The binder covers a mostly helical surface, with an adjoining loop, on the serine/threonine-protein kinase BtrW from Alcaligenaceae. It is a minibinder of 63 residues that faces this target with two helices and the loop between them. All complexes here are modelled, so every structure and binding outcome is computed rather than measured.

Target sequence: MPPQPDTLDLVPDQNAVAAALQWLEGIAERDAWPPKLGFGLSLSLDEALTNIVDYAFDDPATAGTPPAVTLHCRQDGTGIALEIVDNGRPHDPTKTPPPVLAASLDEAEIGGHGLRLMRHYLDELRYARSGGRNRLTLVARAG

Starting binder: MSEERIRRIREAIAFFLADLEYFARHVERMEAYGLMSPETIEAYAEVLEEMFEDFEEELRRIE

A model of the two together, with the target as the first chain:
């Protein structure tokens, strides 16, 4: 049976993250997702989309194009795939350096943990750039 | 051996605190958006319980 994706188009404004999370929670309830799977996707969407809203469109090179984000949610084998597509500046969040491990005795601040948590709760995290668009794919499977 | 063990304990604590902070910030945002239904609250409580269990397991492995 071909996938029947749910799609949400957003303007990346101050209401976008709330709208996206509401949309995703509605799907999770409708399809009775396992709690850990639903949490992993919600946490990851919150982090990824917040970064897009805050930073993807602050480059003069993108000023002439109306900002847009599209979300796609579909079944992917035994799990759920959530794709976040934006037309902002190139940015691959999968290349964020891992958090500084507490091996440093002078650790003053804990950074980079958003990506660490995403990778912990997701089974796959992929990025692609083409046609002026970033595409971030988040996959969570029932464990 | 004891210096390495102490370092690993400190790392485990630091990562767990960061995990809890990110979890709490996400919960706060979900609450602010009106998305903490009874079902979501129960699901998130299960996740939190698992986070503590995973942390305890990690500590046991630092021997």
């Amino acid at each position: 049976m071909p996938p029947q994706p749910d799609t949400l188009d957003l303007v990346p404004d101050q209401n976008a993250v709330a709208a996206a999370l509401q949309w995703l929670e509605g799907i999770a309830e409708r399809d009775a997702w396992p709690p850990k799977l639903g949490f992993g996707l919600s946490l990851s969407l919150d982090e990824a989309l917040t970064n897009i809203v805050d930073y993807a469109f602050d480059d003069p090179a993108t000023a002439g194009t109306p900002p847009a984000v599209t979300l796609h949610c579909r079944q992917d084998g035994t799990g759920i795939a959530l794709e976040i597509v934006d037309n902002g500046r190139p940015h691959d969040p999968t290349k964020t350096p891992p958090p500084v491990l507490a091996a440093s005795l002078d650790e003053a601040e804990i950074g980079g943990h958003g990506l660490r948590l995403m990778r912990h709760y997701l089974d796959e995290l992929r990025y692609a750039r083409s046609g002026g668009r970033n595409r971030l794919t988040l996959v969570a499977r029932a464990g | 051996m004891s210096e390495e063990r102490i370092r690993r304990i400190r790392e485990a604590i630091a990562f767990f605190l960061a995990d809890l902070e990110y979890f709490a910030r996400h919960v706060e945002r979900m609450e602010a958006y009106g998305l903490m239904s009874p079902e979501t609250i129960e699901a998130y409580a299960e996740v939190l319980e698992e986070m503590f269990e995973d942390f305890e397991e990690e500590l046991r492995r630092i021997e």

Each design mutates the parent sequence, meaning the best binder so far. Mutations always refer to the binder.

## Design 1

E31V changes a glutamate with no steady target contact, and V47I lengthens a valine resting on the target's Phe39 and Tyr121. Would this variant hurt the binder's modelled grip?

Prediction: No, binding should hold steady. Ile47 keeps the same partners and Val31 finds none. The parent stays.

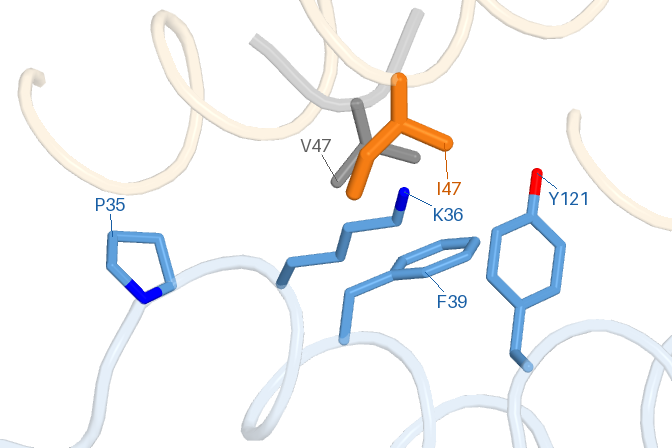
V47I beside the target's Pro35, Lys36, Phe39 and Tyr121, with the old side chain gray, the new one orange and target residues blue. Each close-up shows one of several predicted models, with close polar atoms joined by dashes; only those that persist from model to model count as bonds in the text.

## Design 2

F15V shrinks a ring lying against the target's Leu101, His113 and Arg116, while E50R reverses a charge paired with its Lys36. True or false: predicted binding changes very little.

Prediction: True. Val15 loses the target's His113 and Arg50 has no steady partner, so neither lost contact appears essential. The parent is kept.

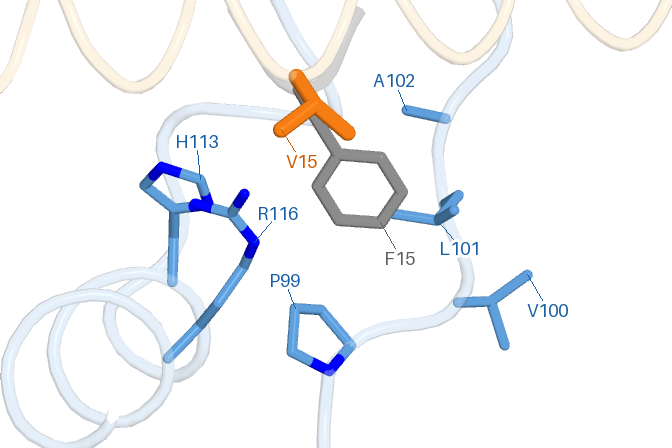
F15V near the target's Leu101, His113 and Arg116.

## Design 3

V47Y puts a large ring where valine meets the target's Phe39 and Tyr121. D54T replaces an aspartate that grazes its His120. Is predicted binding lower or higher?

Prediction: Much lower, and the design is dropped. The binder has no reliably modelled placement, so new contacts cannot be read. Crowding by Tyr47 is plausible, but D54T may contribute.

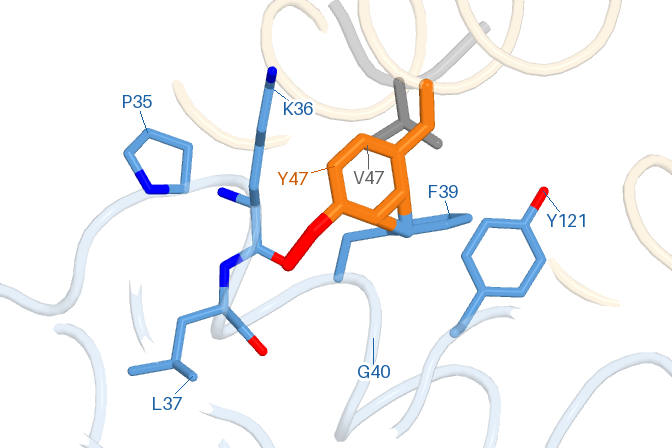
V47Y among the target's Pro35, Lys36, Phe39 and Tyr121.

## Design 4

A14Q extends an alanine that only brushes the target's Ala102. Would it hurt the modelled grip?

Prediction: No, binding should stay about level. Gln14 hydrogen-bonds to the backbone of the target's Ala102 and reaches its Leu105, but such peripheral contacts may be worth little. The parent remains.

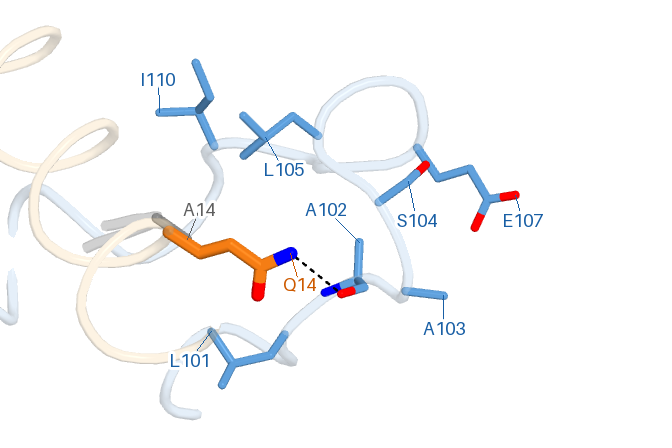
A14Q beside the target's Ala102 and Leu105.

## Design 5

R29M removes a salt bridge to the target's Asp46, and Y33R replaces a ring covering its Val17, Ala18 and Leu21. True or false: predicted binding barely moves.

Prediction: False; binding deteriorates, and the parent stands. Met29 touches the target's Leu21, while Arg33 retains only its Ala18. Losing the charge pair, the nonpolar cover or both probably explains the decline.

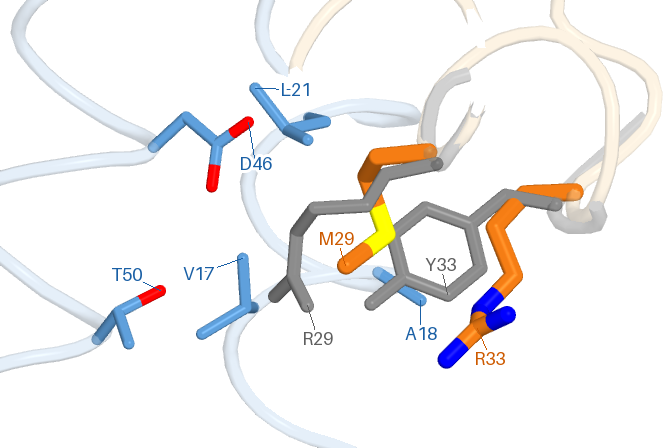
Y33R and R29M with the target's Val17, Ala18, Leu21 and Asp46.

## Design 6

R10I and E11V make two charged residues nonpolar. The arginine skims the target's Ser104 and Leu105, the glutamate its Leu101. Is predicted binding lower or higher?

Prediction: Neither; essentially the same. Ile10 settles on the target's Leu105 and Val11 on its Leu101, while the binder's Phe15 trades the target's Arg116 for Val100. These shifts may offset each other, and neither mutation is kept.

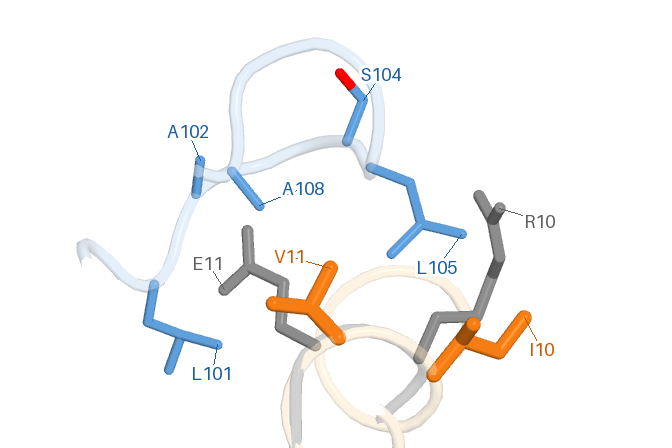
E11V and R10I near the target's Leu101, Ser104 and Leu105, with the old binder laid onto the new pose.

## Design 7

E11D shortens the glutamate at the edge of the target's Leu101, and V47I again enlarges the valine on its Phe39 and Tyr121. Would the pair hurt the modelled grip?

Prediction: No, binding should hold. Asp11 lies against the target's Leu101 and Ile47 keeps both aromatic partners, so these conservative changes seem to alter little. The parent continues.

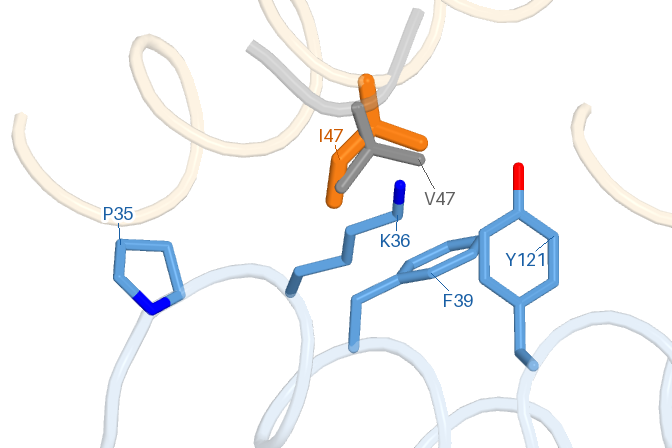
V47I next to the target's Phe39 and Tyr121.

## Design 8

E11V returns beside the target's Leu101, now with Y44N, which removes a ring that leans on its Phe39. True or false: predicted binding changes very little.

Prediction: False; binding weakens, and the pair is discarded. Val11 and Asn44 still meet those partners, but the binder's Phe15 leaves the target's Arg116, as in design 6. Since that design tolerated E11V, suspicion falls on Asn44, a small polar substitute for an aromatic face.

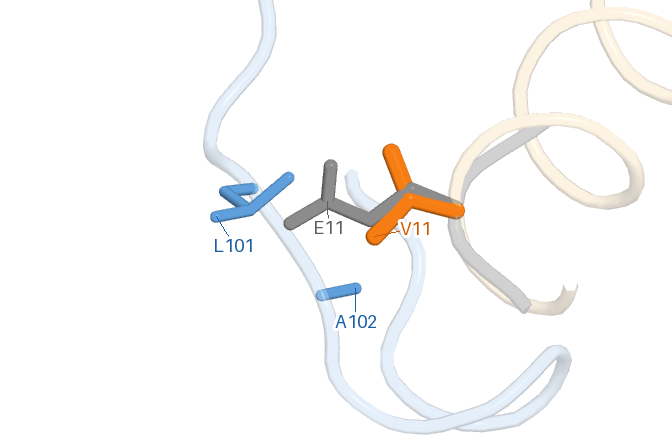
E11V by the target's Leu101 and Ala102, with the old binder laid onto the new pose.

## Design 9

F23L replaces the binder's other ring on the target's Phe39. Is predicted binding lower or higher?

Prediction: Lower, so Phe23 stays. Leu23 still reaches the target's Phe39, but the binder's His26 no longer does. A broad, flat ring probably fills this space better than leucine.

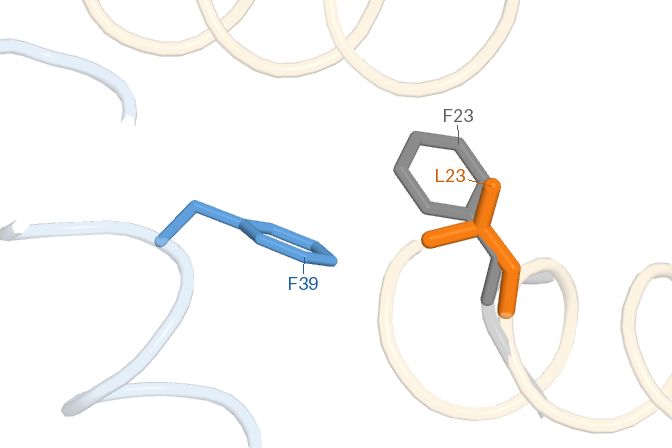
F23L against the target's Phe39.

## Design 10

R29K changes the base paired with the target's Asp46, and M30R puts a charge where methionine rests on its Leu21 and Glu25. Would this variant hurt the modelled grip?

Prediction: No, it would improve it, and this becomes the parent sequence. Lys29 keeps the salt bridge and adds a hydrogen bond to the target's Thr50. Arg30 pairs with the target's Glu25 and hydrogen-bonds to its Ser42. The binder's His26 leaves the target's Phe39 but gains its Leu21 and hydrogen bonds to Ser42 and the Leu43 backbone. This richer polar network likely helps, though the two mutations cannot be separated here.

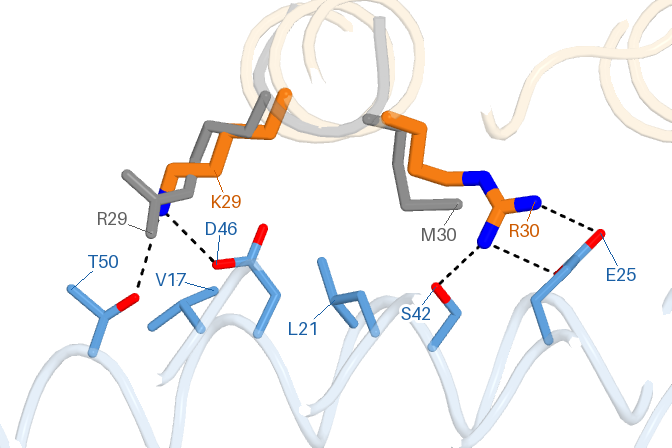
R29K and M30R with the target's Glu25, Ser42, Asp46 and Thr50.

## Design 11

Y22I replaces a tyrosine lying over the target's His113, Gly114 and Leu117. T40K lengthens a threonine that now only grazes its Glu25. True or false: compared with the parent sequence, predicted binding changes very little.

Prediction: False; binding improves, and both mutations carry forward. Ile22 contacts the target's Ile110, His113 and Leu117, and Lys40 gives its Glu25 another salt bridge. The binder's Glu21 also reaches the target's Ile110, and the binder's His26 regains the target's Phe39. Better nonpolar fit, charge pairing or both could be responsible.

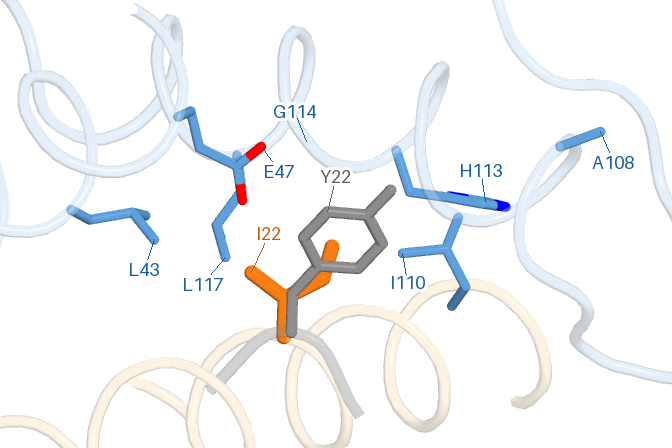
Y22I among the target's Ile110, His113, Gly114 and Leu117.

## Design 12

L35T shortens a loop leucine touching the target's Leu21, Gln22 and Glu25. V47L reshapes the valine now against its Pro35, Phe39 and Tyr121. Is predicted binding lower or higher?

Prediction: Far lower, so the parent is retained. Thr35 loses the target's Leu21, and Leu47 keeps its Phe39 but exchanges Pro35 and Tyr121 for Lys36. The binder's Glu21 also loses the target's Ile110. Poorer nonpolar packing at either mutated site could be the cause.

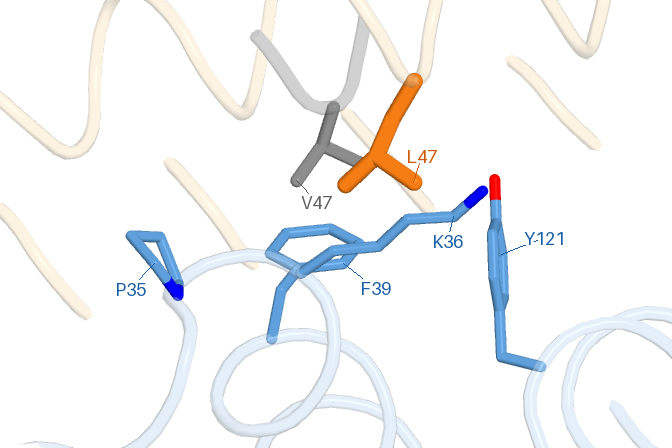
V47L beside the target's Pro35, Lys36, Phe39 and Tyr121.

## Design 13

E46D trims a glutamate in faint contact with the target's Pro35. Would it hurt the modelled grip?

Prediction: No, binding should be much the same. The binder's Asp46 has no steady partner and its His26 slips off the target's Phe39, both apparently minor losses. The parent is unchanged.

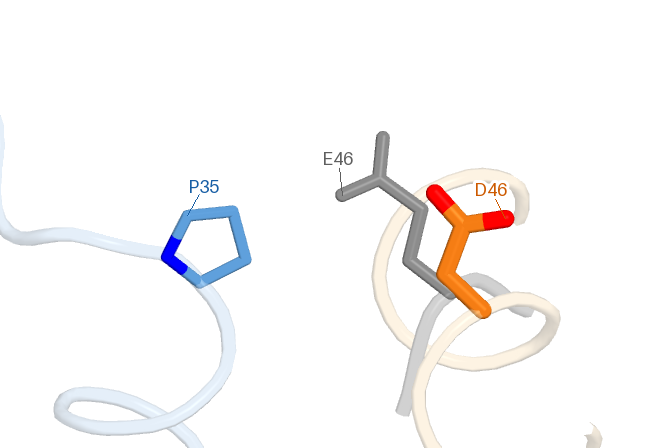
E46D near the target's Pro35.

## Design 14

F15L replaces the ring now against the target's Pro99, His113 and Arg116. True or false: predicted binding changes very little.

Prediction: True, and the parent stays. Leu15 touches the target's Leu101 and Arg116 and keeps a backbone hydrogen bond to the latter. As design 2 suggests, a ring seems optional here.

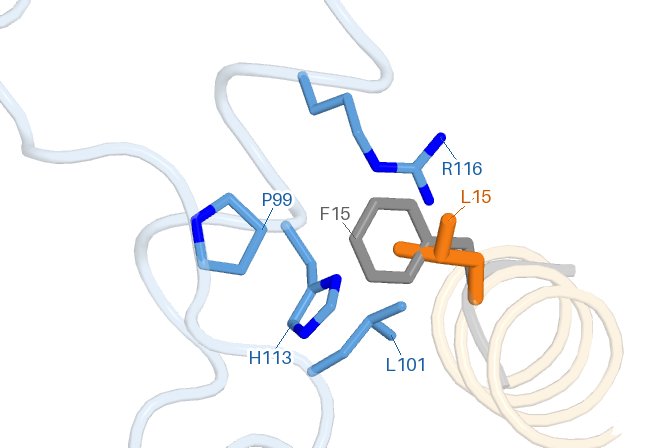
F15L with the target's Pro99, Leu101, His113 and Arg116.

## Design 15

A18I enlarges an alanine on the target's His113, and R30M reverts the arginine bonded to its Glu25 and Ser42. Is predicted binding lower or higher?

Prediction: Lower, and neither mutation is kept. Ile18 still meets the target's His113, but Met30 makes only glancing contacts, and the binder's His26 loses its hydrogen bond to the target's Leu43 backbone. A weakened polar network would fit design 10, although the bulk of Ile18 may also matter.

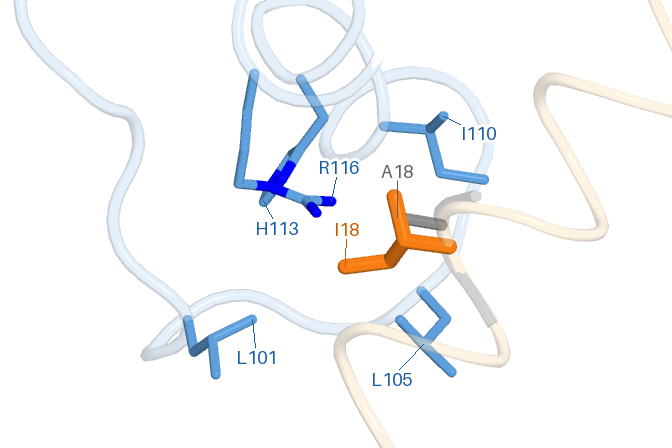
A18I near the target's Leu105, Ile110 and His113.

## Design 16

V47I now comes alone, at the valine touching the target's Pro35, Phe39 and Tyr121. Would it hurt the modelled grip?

Prediction: No, it would strengthen it, giving a new parent sequence. Ile47 contacts only the target's Phe39, which the binder's His26 leaves, so the contacts do not explain the gain. Designs 1 and 7 carry V47I with other mutations and show no benefit, so its effect may depend on the surrounding sequence.

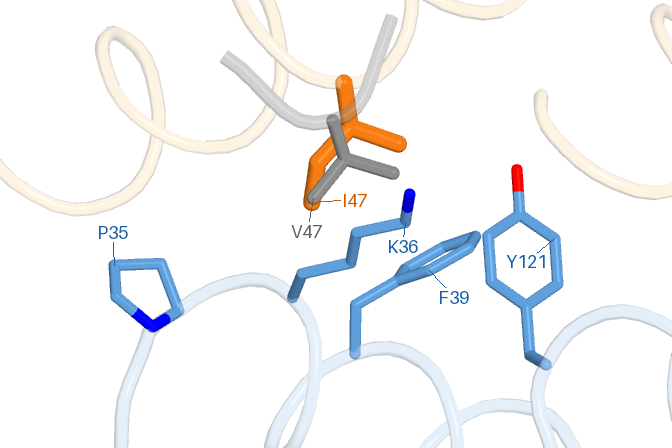
V47I with the target's Pro35, Lys36, Phe39 and Tyr121.

## Design 17

R25H replaces an arginine that brushes the target's Glu107 and Ile110, and K40F replaces the lysine paired with its Glu25. True or false: predicted binding barely moves.

Prediction: False; binding deteriorates sharply, and the parent stands. His25 has no steady contact, and Phe40 lies on the target's Phe39. The binder's Phe23 gains the target's Leu43 and Tyr121, while the binder's His26 loses its bond to that leucine's backbone. The broken salt bridge is a likely cause, but R25H also removes positive charge near an acid.

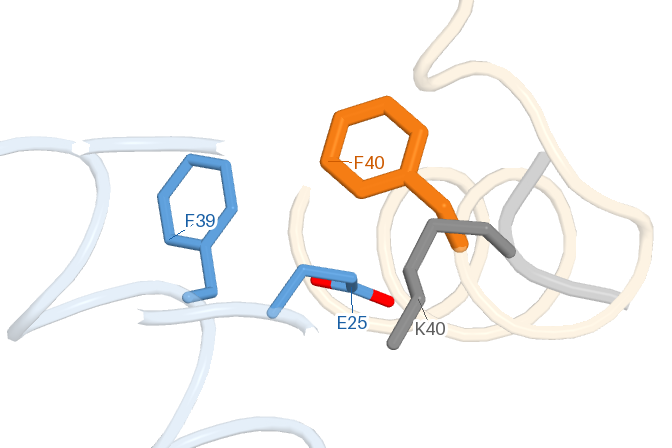
K40F with the target's Glu25 and Phe39.

## Design 18

F15Y adds a hydroxyl to the ring on the target's Pro99, His113 and Arg116. Is predicted binding lower or higher?

Prediction: Neither; about the same, and Phe15 is kept. Tyr15 preserves those contacts and adds the target's Leu101, again suggesting a tolerant position.

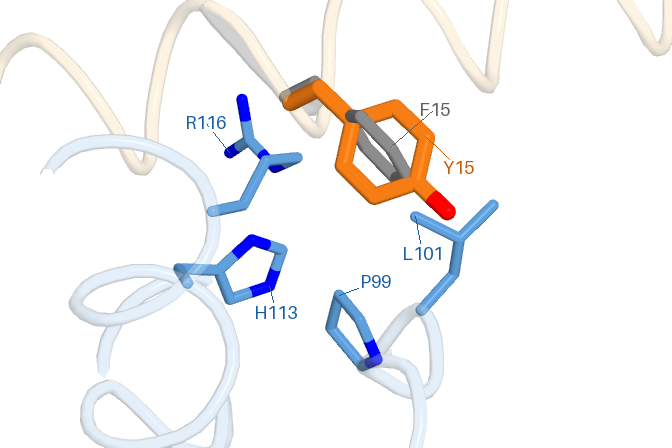
F15Y among the target's Pro99, Leu101, His113 and Arg116.

## What the target wants

The best binder is design 16, carrying Y22I, R29K, M30R, T40K and V47I. It is predicted to bind far better than the start, through a confidently modelled interface.

Final binder: MSEERIRRIREAIAFFLADLEIFARHVEKREAYGLMSPEKIEAYAEILEEMFEDFEEELRRIE

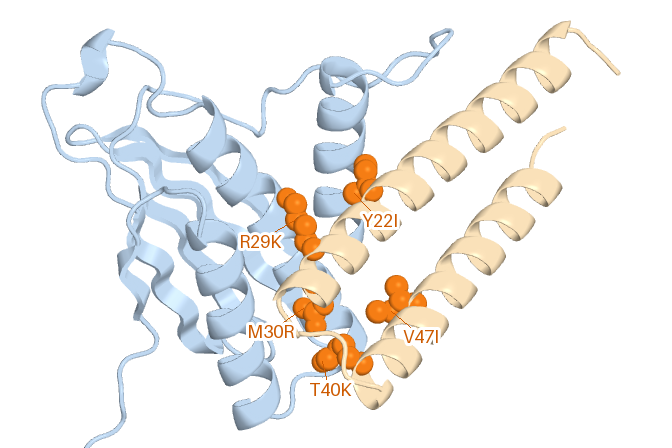
The final complex, with the target pale blue, the binder pale orange and side chains that differ from the start as orange spheres.

The predictions favor positive charge facing the target's acids: the binder's Lys29 at the target's Asp46, and its Arg30 and Lys40 at the target's Glu25. Nearby, the binder's His26 hydrogen-bonds to the target's Ser42, Asp46 and Leu43 backbone, though it is never mutated.

They also favor well-fitted nonpolar cover. The target's Phe39 takes rings at binder positions 23 and 44 and a beta-branched residue at 47, with isoleucine preferred in the final setting. The patch around the target's Leu21 takes the binder's Tyr33 and Leu35, and the target's His113 and Leu117 take the binder's Ile22. Binder positions 10, 11, 14, 15, 31, 46 and 50 appear tolerant of the changes tried.

The predictions argue against removing the positive charges, shrinking the nonpolar cover, or placing tyrosine or leucine at binder position 47. Of these warnings, only the one against F23L rests on a single mutation; the rest are inferred from pairs.